Editing a nanobody against a Bacillales nucleotidyltransferase domain protein

Target, a nucleotidyltransferase domain-containing protein from Bacillales: MARTEAEIREMIKQYVNALEREISVKRVILYGSYAKGTATNDSDIDIAVESNDFSDHYLKEWQRLYRYVWKSGADPLLEPRPLLRDSEPFMTEEILKTGKVIYEADKETALPD

Starting nanobody binder, numbered sequentially along its chain: EVQLVESGGGLVQPGGSLRLSCAASGRNLETVSDGWFRQAPGKGRELVASILIRFNLTYYPDSVEGRFTISRDNAKRMVYLQMNSLRAEDTAVYYCAALYRIGPGQKRQYWGQGTQVTVSS

Co-folded model of the target and the binder:
Amino acid sequence: MARTEAEIREMIKQYVNALEREISVKRVILYGSYAKGTATNDSDIDIAVESNDFSDHYLKEWQRLYRYVWKSGADPLLEPRPLLRDSEPFMTEEILKTGKVIYEADKETALPD
Amino acid sequence: EVQLVESGGGLVQPGGSLRLSCAASGRNLETVSDGWFRQAPGKGRELVASILIRFNLTYYPDSVEGRFTISRDNAKRMVYLQMNSLRAEDTAVYYCAALYRIGPGQKRQYWGQGTQVTVSS
């Protein structure tokens, strides 16, 4: 059986909580088969992590996201990637168009303009 | 199908060392990651070593970092766990696990049967 949305949201809360010890997480977007409703028990759980704290060392940022899969105890099917608006504009557009925001930082902690 | 078989467990004194082995057989699938877990009686299963092949990225929790080392021999389809400076709290059943790519966007994790490690004076 594919994971339920409730299971994924709980896993992502724990993942973000661990990751936020190093970087601030703006949003997490679920994409791929889970966002399309075609996921099976073996499907990757594809997430894009949005943060203003990513450095220009994209491979190292990607490795950090994977390290937190282990540190948070997340499902091994979790496949994180950094959302890279400037360097991957077409991938970013596709993820935002087809994906589902499943985590967003509390707006009371970040005052809008 | 894929089978994983652990070996190398046993009784060892505190401060001693053991090397666990995990042999893979059956379908030869692309490995995404290999890992070692342990479970003490009445406790949950705990990750103690992992390697993600794509990045050659390893992980160890604080409880074993510096004492345990995961390694691989691809030609033999073997994964190892070298355990040094063993303590009584390392006593557990140790399991190898392997995550394989089974299709586009799809992965499956396989487990061994476990091998007992007992650290006792």

All structures and outcomes here are computational predictions, not measurements.

1. Problem: Does predicted binding survive the binder edit G105->V intact? Solution: No, it weakens sharply. In the baseline, which for now is the starting design, G105 in CDR3 forms a backbone-to-backbone hydrogen bond with D44 in a target loop. With valine, the complex cannot be modelled reliably. A side chain that branches so near the backbone may hinder the conformation this bond needs.

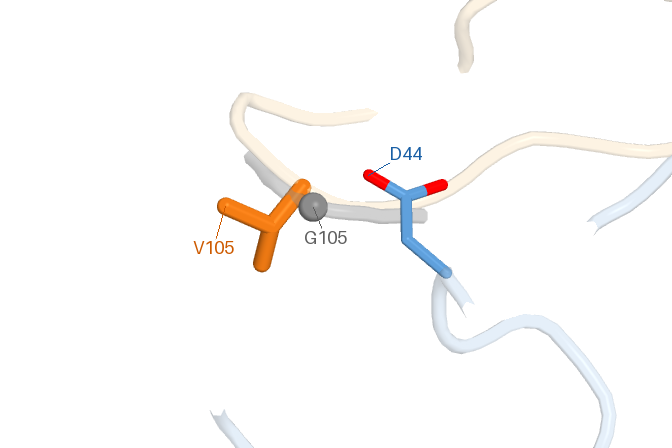
Binder edit G105->V beside target D44, with the old side chain in gray, the new one in orange and target residues in blue. Dashes in these pictures mark polar contacts in a single prediction; the text follows the consensus of the predictions, so the two can differ.

2. Problem: True or false: relative to the baseline, L52->V is predicted to favor binding. Solution: False; it is predicted to disfavor binding. L52 in CDR2 rests against Y66 and W70 on a target helix. Valine keeps Y66 but loses W70, and binder K107 stops nestling against target E79. The shorter side chain probably cannot span both aromatic rings.

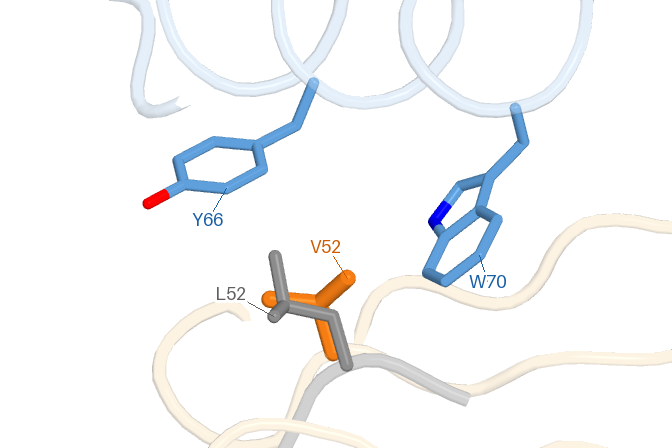
Binder edit L52->V with target Y66 and W70.

3. Problem: If we swap in Y59->L, does the modelled binder hold the target any differently? Solution: Yes, it loses hold. Y59 in CDR2 lies against target W70 and K71, whereas leucine meets R67 and W70. Binder P61 gains contact with W70, but binder S50 and K107 lose their packing against target W70 and E79, respectively. Tyrosine's long, flat side chain seems to fit this stretch of helix better.

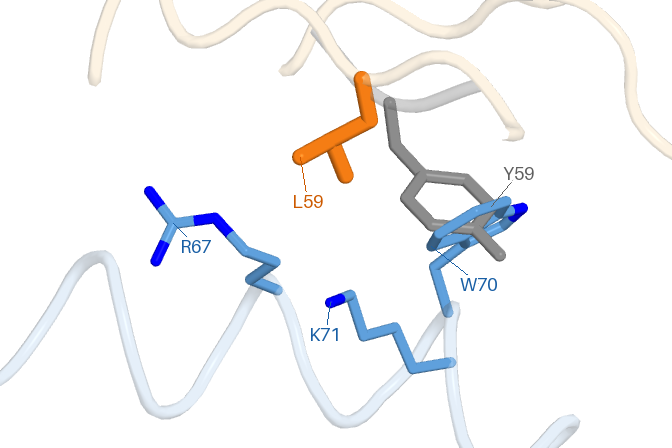
Binder edit Y59->L with target R67, W70 and K71.

4. Problem: Evaluate Q109->E: is the predicted binder better, worse or equivalent? Solution: Much worse. Q109 in CDR3 leans on P76 in a target loop, and the glutamate design yields no dependable placement on the target. The two side chains are similar in shape, so charge is the likely cause: CDR3 faces an acidic surface that includes target D42, D44 and E79.

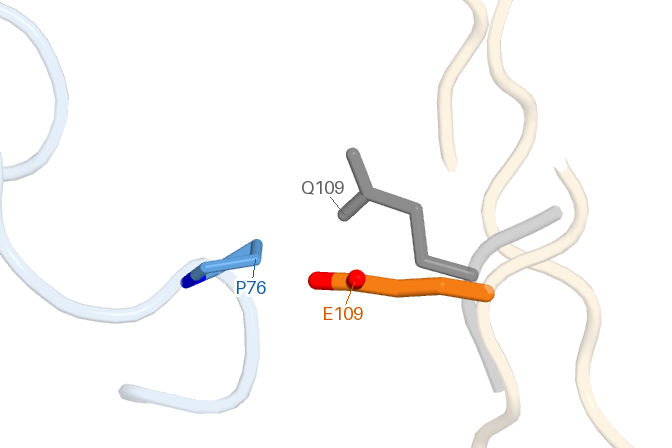
Binder edit Q109->E with target P76.

5. Problem: Does computed binding come through R108->G intact? Solution: No, it weakens greatly. R108 in CDR3 forms a salt bridge with target D42. With glycine, the prediction no longer settles on a trustworthy complex. Removing a positive charge beside this acidic loop probably hurts, and glycine may also loosen CDR3.

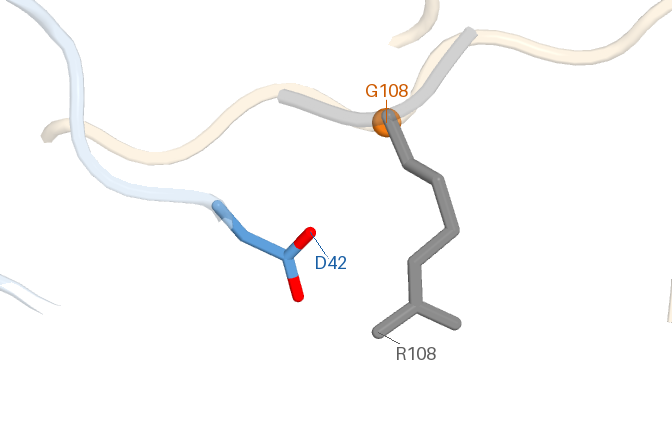
Binder edit R108->G with target D42.

6. Problem: True or false: G105->K is predicted to favor binding over the baseline. Solution: True. Lysine keeps the backbone hydrogen bond that glycine makes with target D44, lays its side chain against that residue, and reaches D46 on a target strand to form a salt bridge. Unlike valine, it is unbranched and positively charged, which plausibly suits this acidic patch. The design with K105 becomes the baseline.

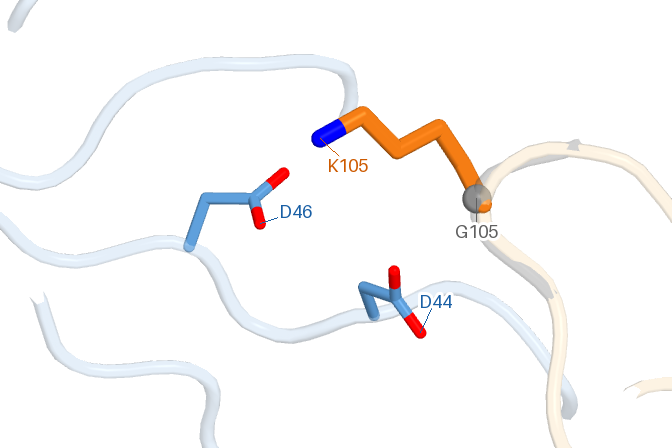
Binder edit G105->K with target D44 and D46.

7. Problem: With R108->K swapped in, is the binder expected to hold on any differently? Solution: Not really; it is about the same as before. Arginine's salt bridge to target D42 gives way to a glancing contact from lysine. A positive charge near the acidic loop may be enough, even without close pairing. The baseline keeps R108.

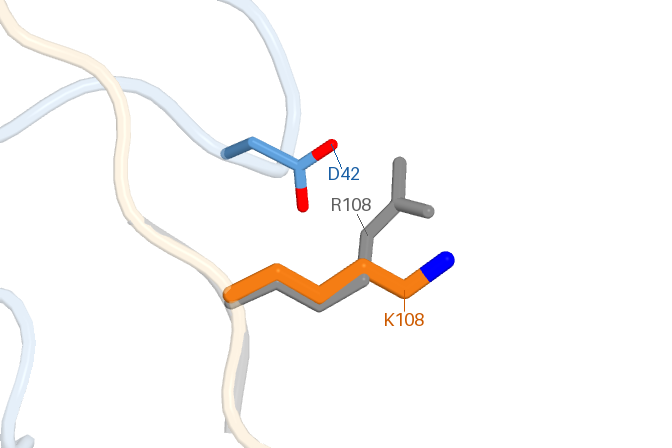
Binder edit R108->K with target D42.

8. Problem: Evaluate I102->H: better, worse or equivalent in predicted binding? Solution: Far worse. I102 in CDR3 sits against target D42, while histidine finds no consistent partner on the target. Binder R108 picks up packing against D42, which does not make up the difference. Isoleucine's nonpolar bulk may provide a fit, or support a loop shape, that a polar ring cannot.

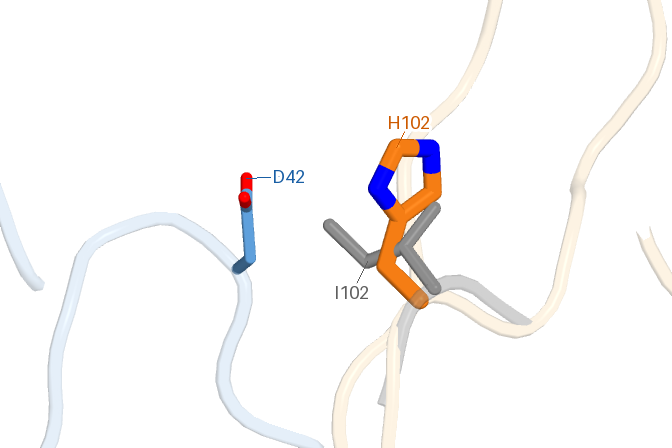
Binder edit I102->H with target D42.

9. Problem: Is binding predicted to survive L99->D intact? Solution: No, it drops steeply. L99 in CDR3 makes a nonpolar contact with target P76, and with aspartate the binder's position on the target becomes uncertain. The likely costs are lost hydrophobic surface and a negative charge placed against a proline ring that cannot offset it.

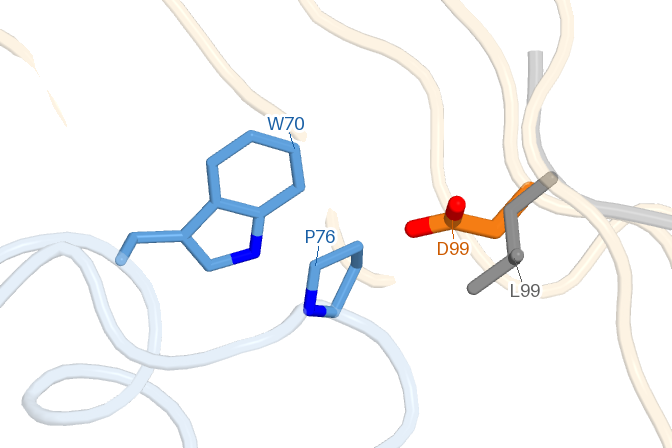
Binder edit L99->D with target W70 and P76.

10. Problem: True or false: relative to the baseline, S50->K would favor computed binding. Solution: False; predicted binding is essentially unaffected. S50 in CDR2 both touches target W70 and hydrogen-bonds to it. Lysine keeps the contact without the bond, and binder Q109 slips off target P76. The bond appears dispensable, or perhaps lysine's long carbon chain compensates. The baseline keeps S50.

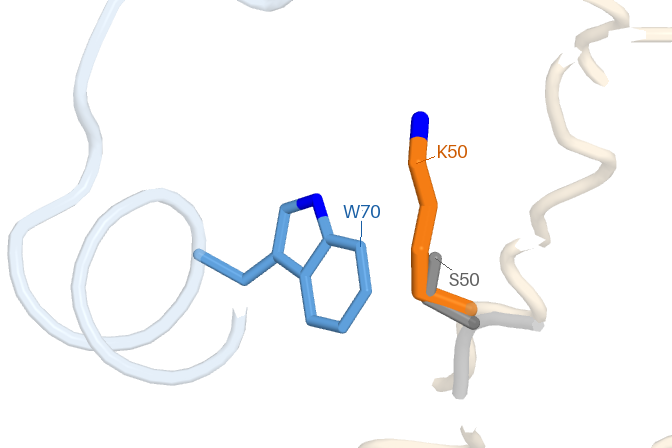
Binder edit S50->K with target W70.

11. Problem: If we swap in T58->Y, does the predicted grip on the target change? Solution: Not really; it stays much as it was. Threonine and tyrosine at this CDR2 position both only graze target W70, so the added ring probably points away from the interface. Binder Q109 again loses target P76 at no evident cost. The edit is not carried forward.

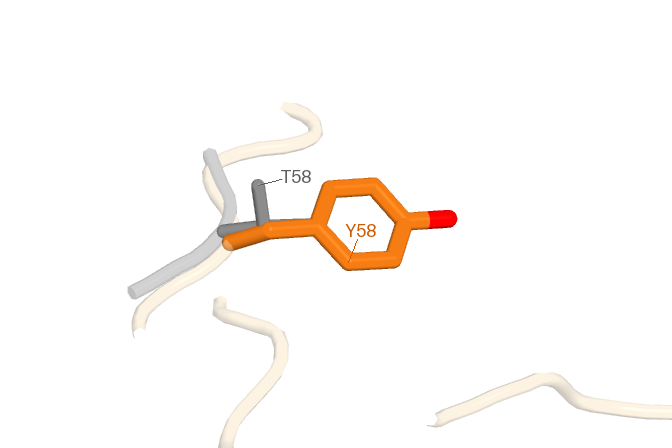
Binder edit T58->Y, with no target residue close enough to be drawn.

12. Problem: Evaluate K105->Y: does the prediction show a better, worse or equivalent binder? Solution: A much worse binder. Tyrosine preserves the backbone hydrogen bond to target D44 but gives up lysine's packing against D44 and its salt bridge to target D46. Binder Q109 also leaves target P76. Together with the valine result, this suggests that the site rewards a flexible, positive side chain and takes poorly to rigid, neutral bulk.

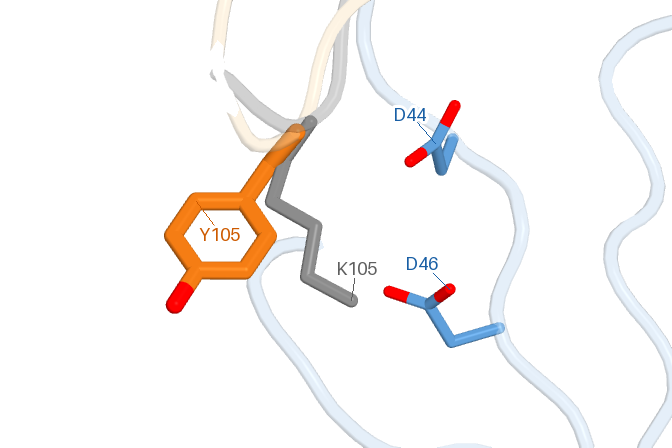
Binder edit K105->Y with target D44 and D46.

13. Problem: Does modelled binding survive R108->N intact? Solution: No, it weakens severely. The salt bridge to target D42 is gone, asparagine merely brushes that residue, and binder Q109 loses target P76. Lysine makes equally little contact here yet is tolerated, while neutral glycine and asparagine both fare badly. Positive charge, perhaps helped by length, seems to be what matters.

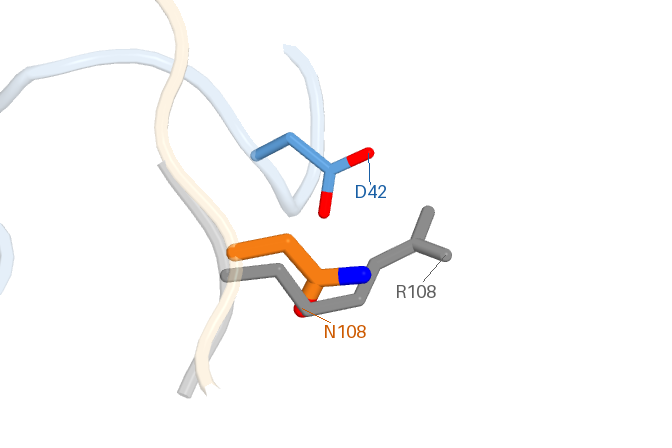
Binder edit R108->N with target D42.

14. Problem: True or false: L57->F is expected to favor binding relative to the baseline. Solution: False; it is expected to disfavor binding. Leucine and phenylalanine at this CDR2 position both contact Q63, R67 and W70 on the target helix. Binder Y59 gains contact with R67, but binder S50 loses its hydrogen bond to W70 and binder K107 no longer rests against target E79. The larger ring may nudge the interface out of its best fit.

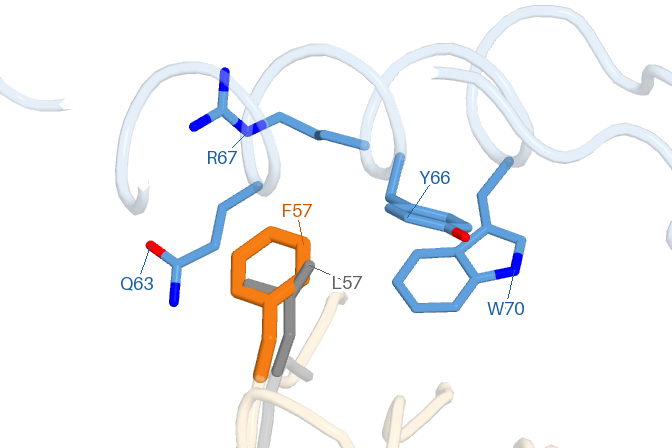
Binder edit L57->F with target Q63, Y66, R67 and W70.

15. Problem: If we swap in L52->P, is the binder predicted to hold on any differently? Solution: Yes, it loses much of its hold. Proline still contacts target Y66 and W70, but its neighbors shift. Binder L57 loses W70 and binder S50 loses its hydrogen bond to it, while binder S33 gains contact with W70 and binder R54 forms a salt bridge to target E79. Proline's constrained backbone may distort CDR2 at a cost the new contacts cannot repay.

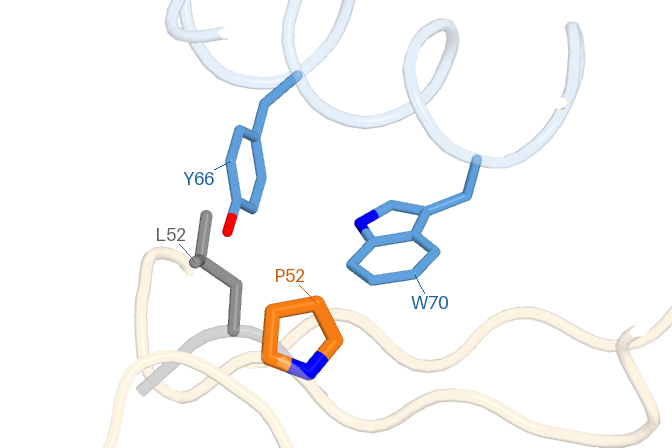
Binder edit L52->P with target Y66 and W70.

16. Problem: Evaluate S50->G: is the computed binder better, worse or equivalent? Solution: Better. Serine's hydrogen bond and packing with target W70 both disappear, leaving glycine only a faint contact. The contacts do not explain the gain. Glycine might let CDR2 settle more comfortably around W70, though the tolerance for lysine argues against simple crowding. This design becomes the baseline.

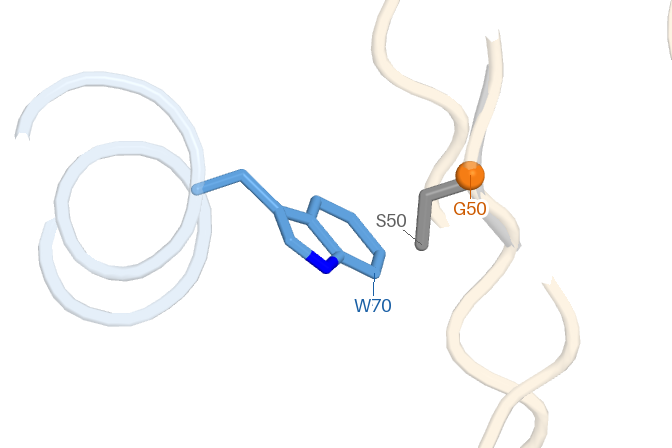
Binder edit S50->G with target W70.

The best design overall carries G105->K and S50->G, and is predicted to bind far better than the starting nanobody, with a confidently modelled interface.

Final sequence: EVQLVESGGGLVQPGGSLRLSCAASGRNLETVSDGWFRQAPGKGRELVAGILIRFNLTYYPDSVEGRFTISRDNAKRMVYLQMNSLRAEDTAVYYCAALYRIGPKQKRQYWGQGTQVTVSS

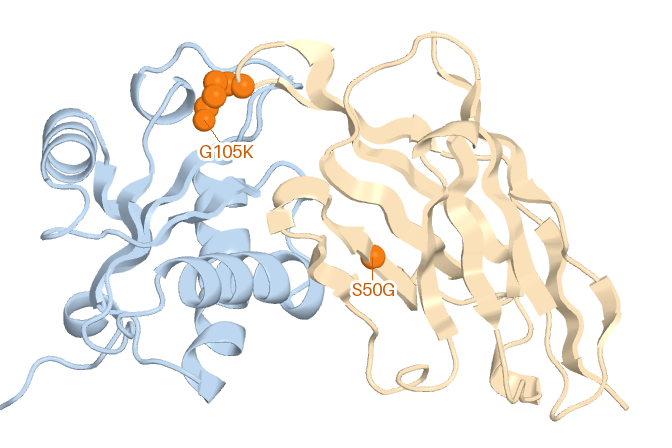
The whole final complex, with the target in pale blue, the binder in pale orange and the side chains that differ from the start as orange spheres.

The predictions favor a binder that covers the target's aromatic helix face with well-fitted, mostly hydrophobic side chains. Binder L52 spans target Y66 and W70, L57 meets target Q63, R67 and W70, and Y59 lies against target W70 and K71. Valine or proline at binder position 52, phenylalanine at 57 and leucine at 59 are all disfavored. Glycine is the best residue tried at 50, while tyrosine at 58 makes little difference. Binder L47, R54 and F55 also contact this helix, but their preferences are untested.

At the target's acidic patch, the predictions favor positive charge in CDR3: lysine at binder position 105, and arginine or lysine at 108, near target D42. Binder K105 keeps its backbone bond to target D44 in the final model, although its salt bridge to target D46 is not seen there and so is less certain. The unedited binder K107 bonds to the backbone of target D42 and pairs with target D44 and E79, while binder Q106 hydrogen-bonds to target T40. Nonpolar binder L99 and I102 and neutral Q109 are best kept, against target P76, D42 and P76, respectively. The changes to avoid in CDR3 are negative charge at 99 or 109, histidine at 102, valine or tyrosine at 105, and loss of the positive charge at 108.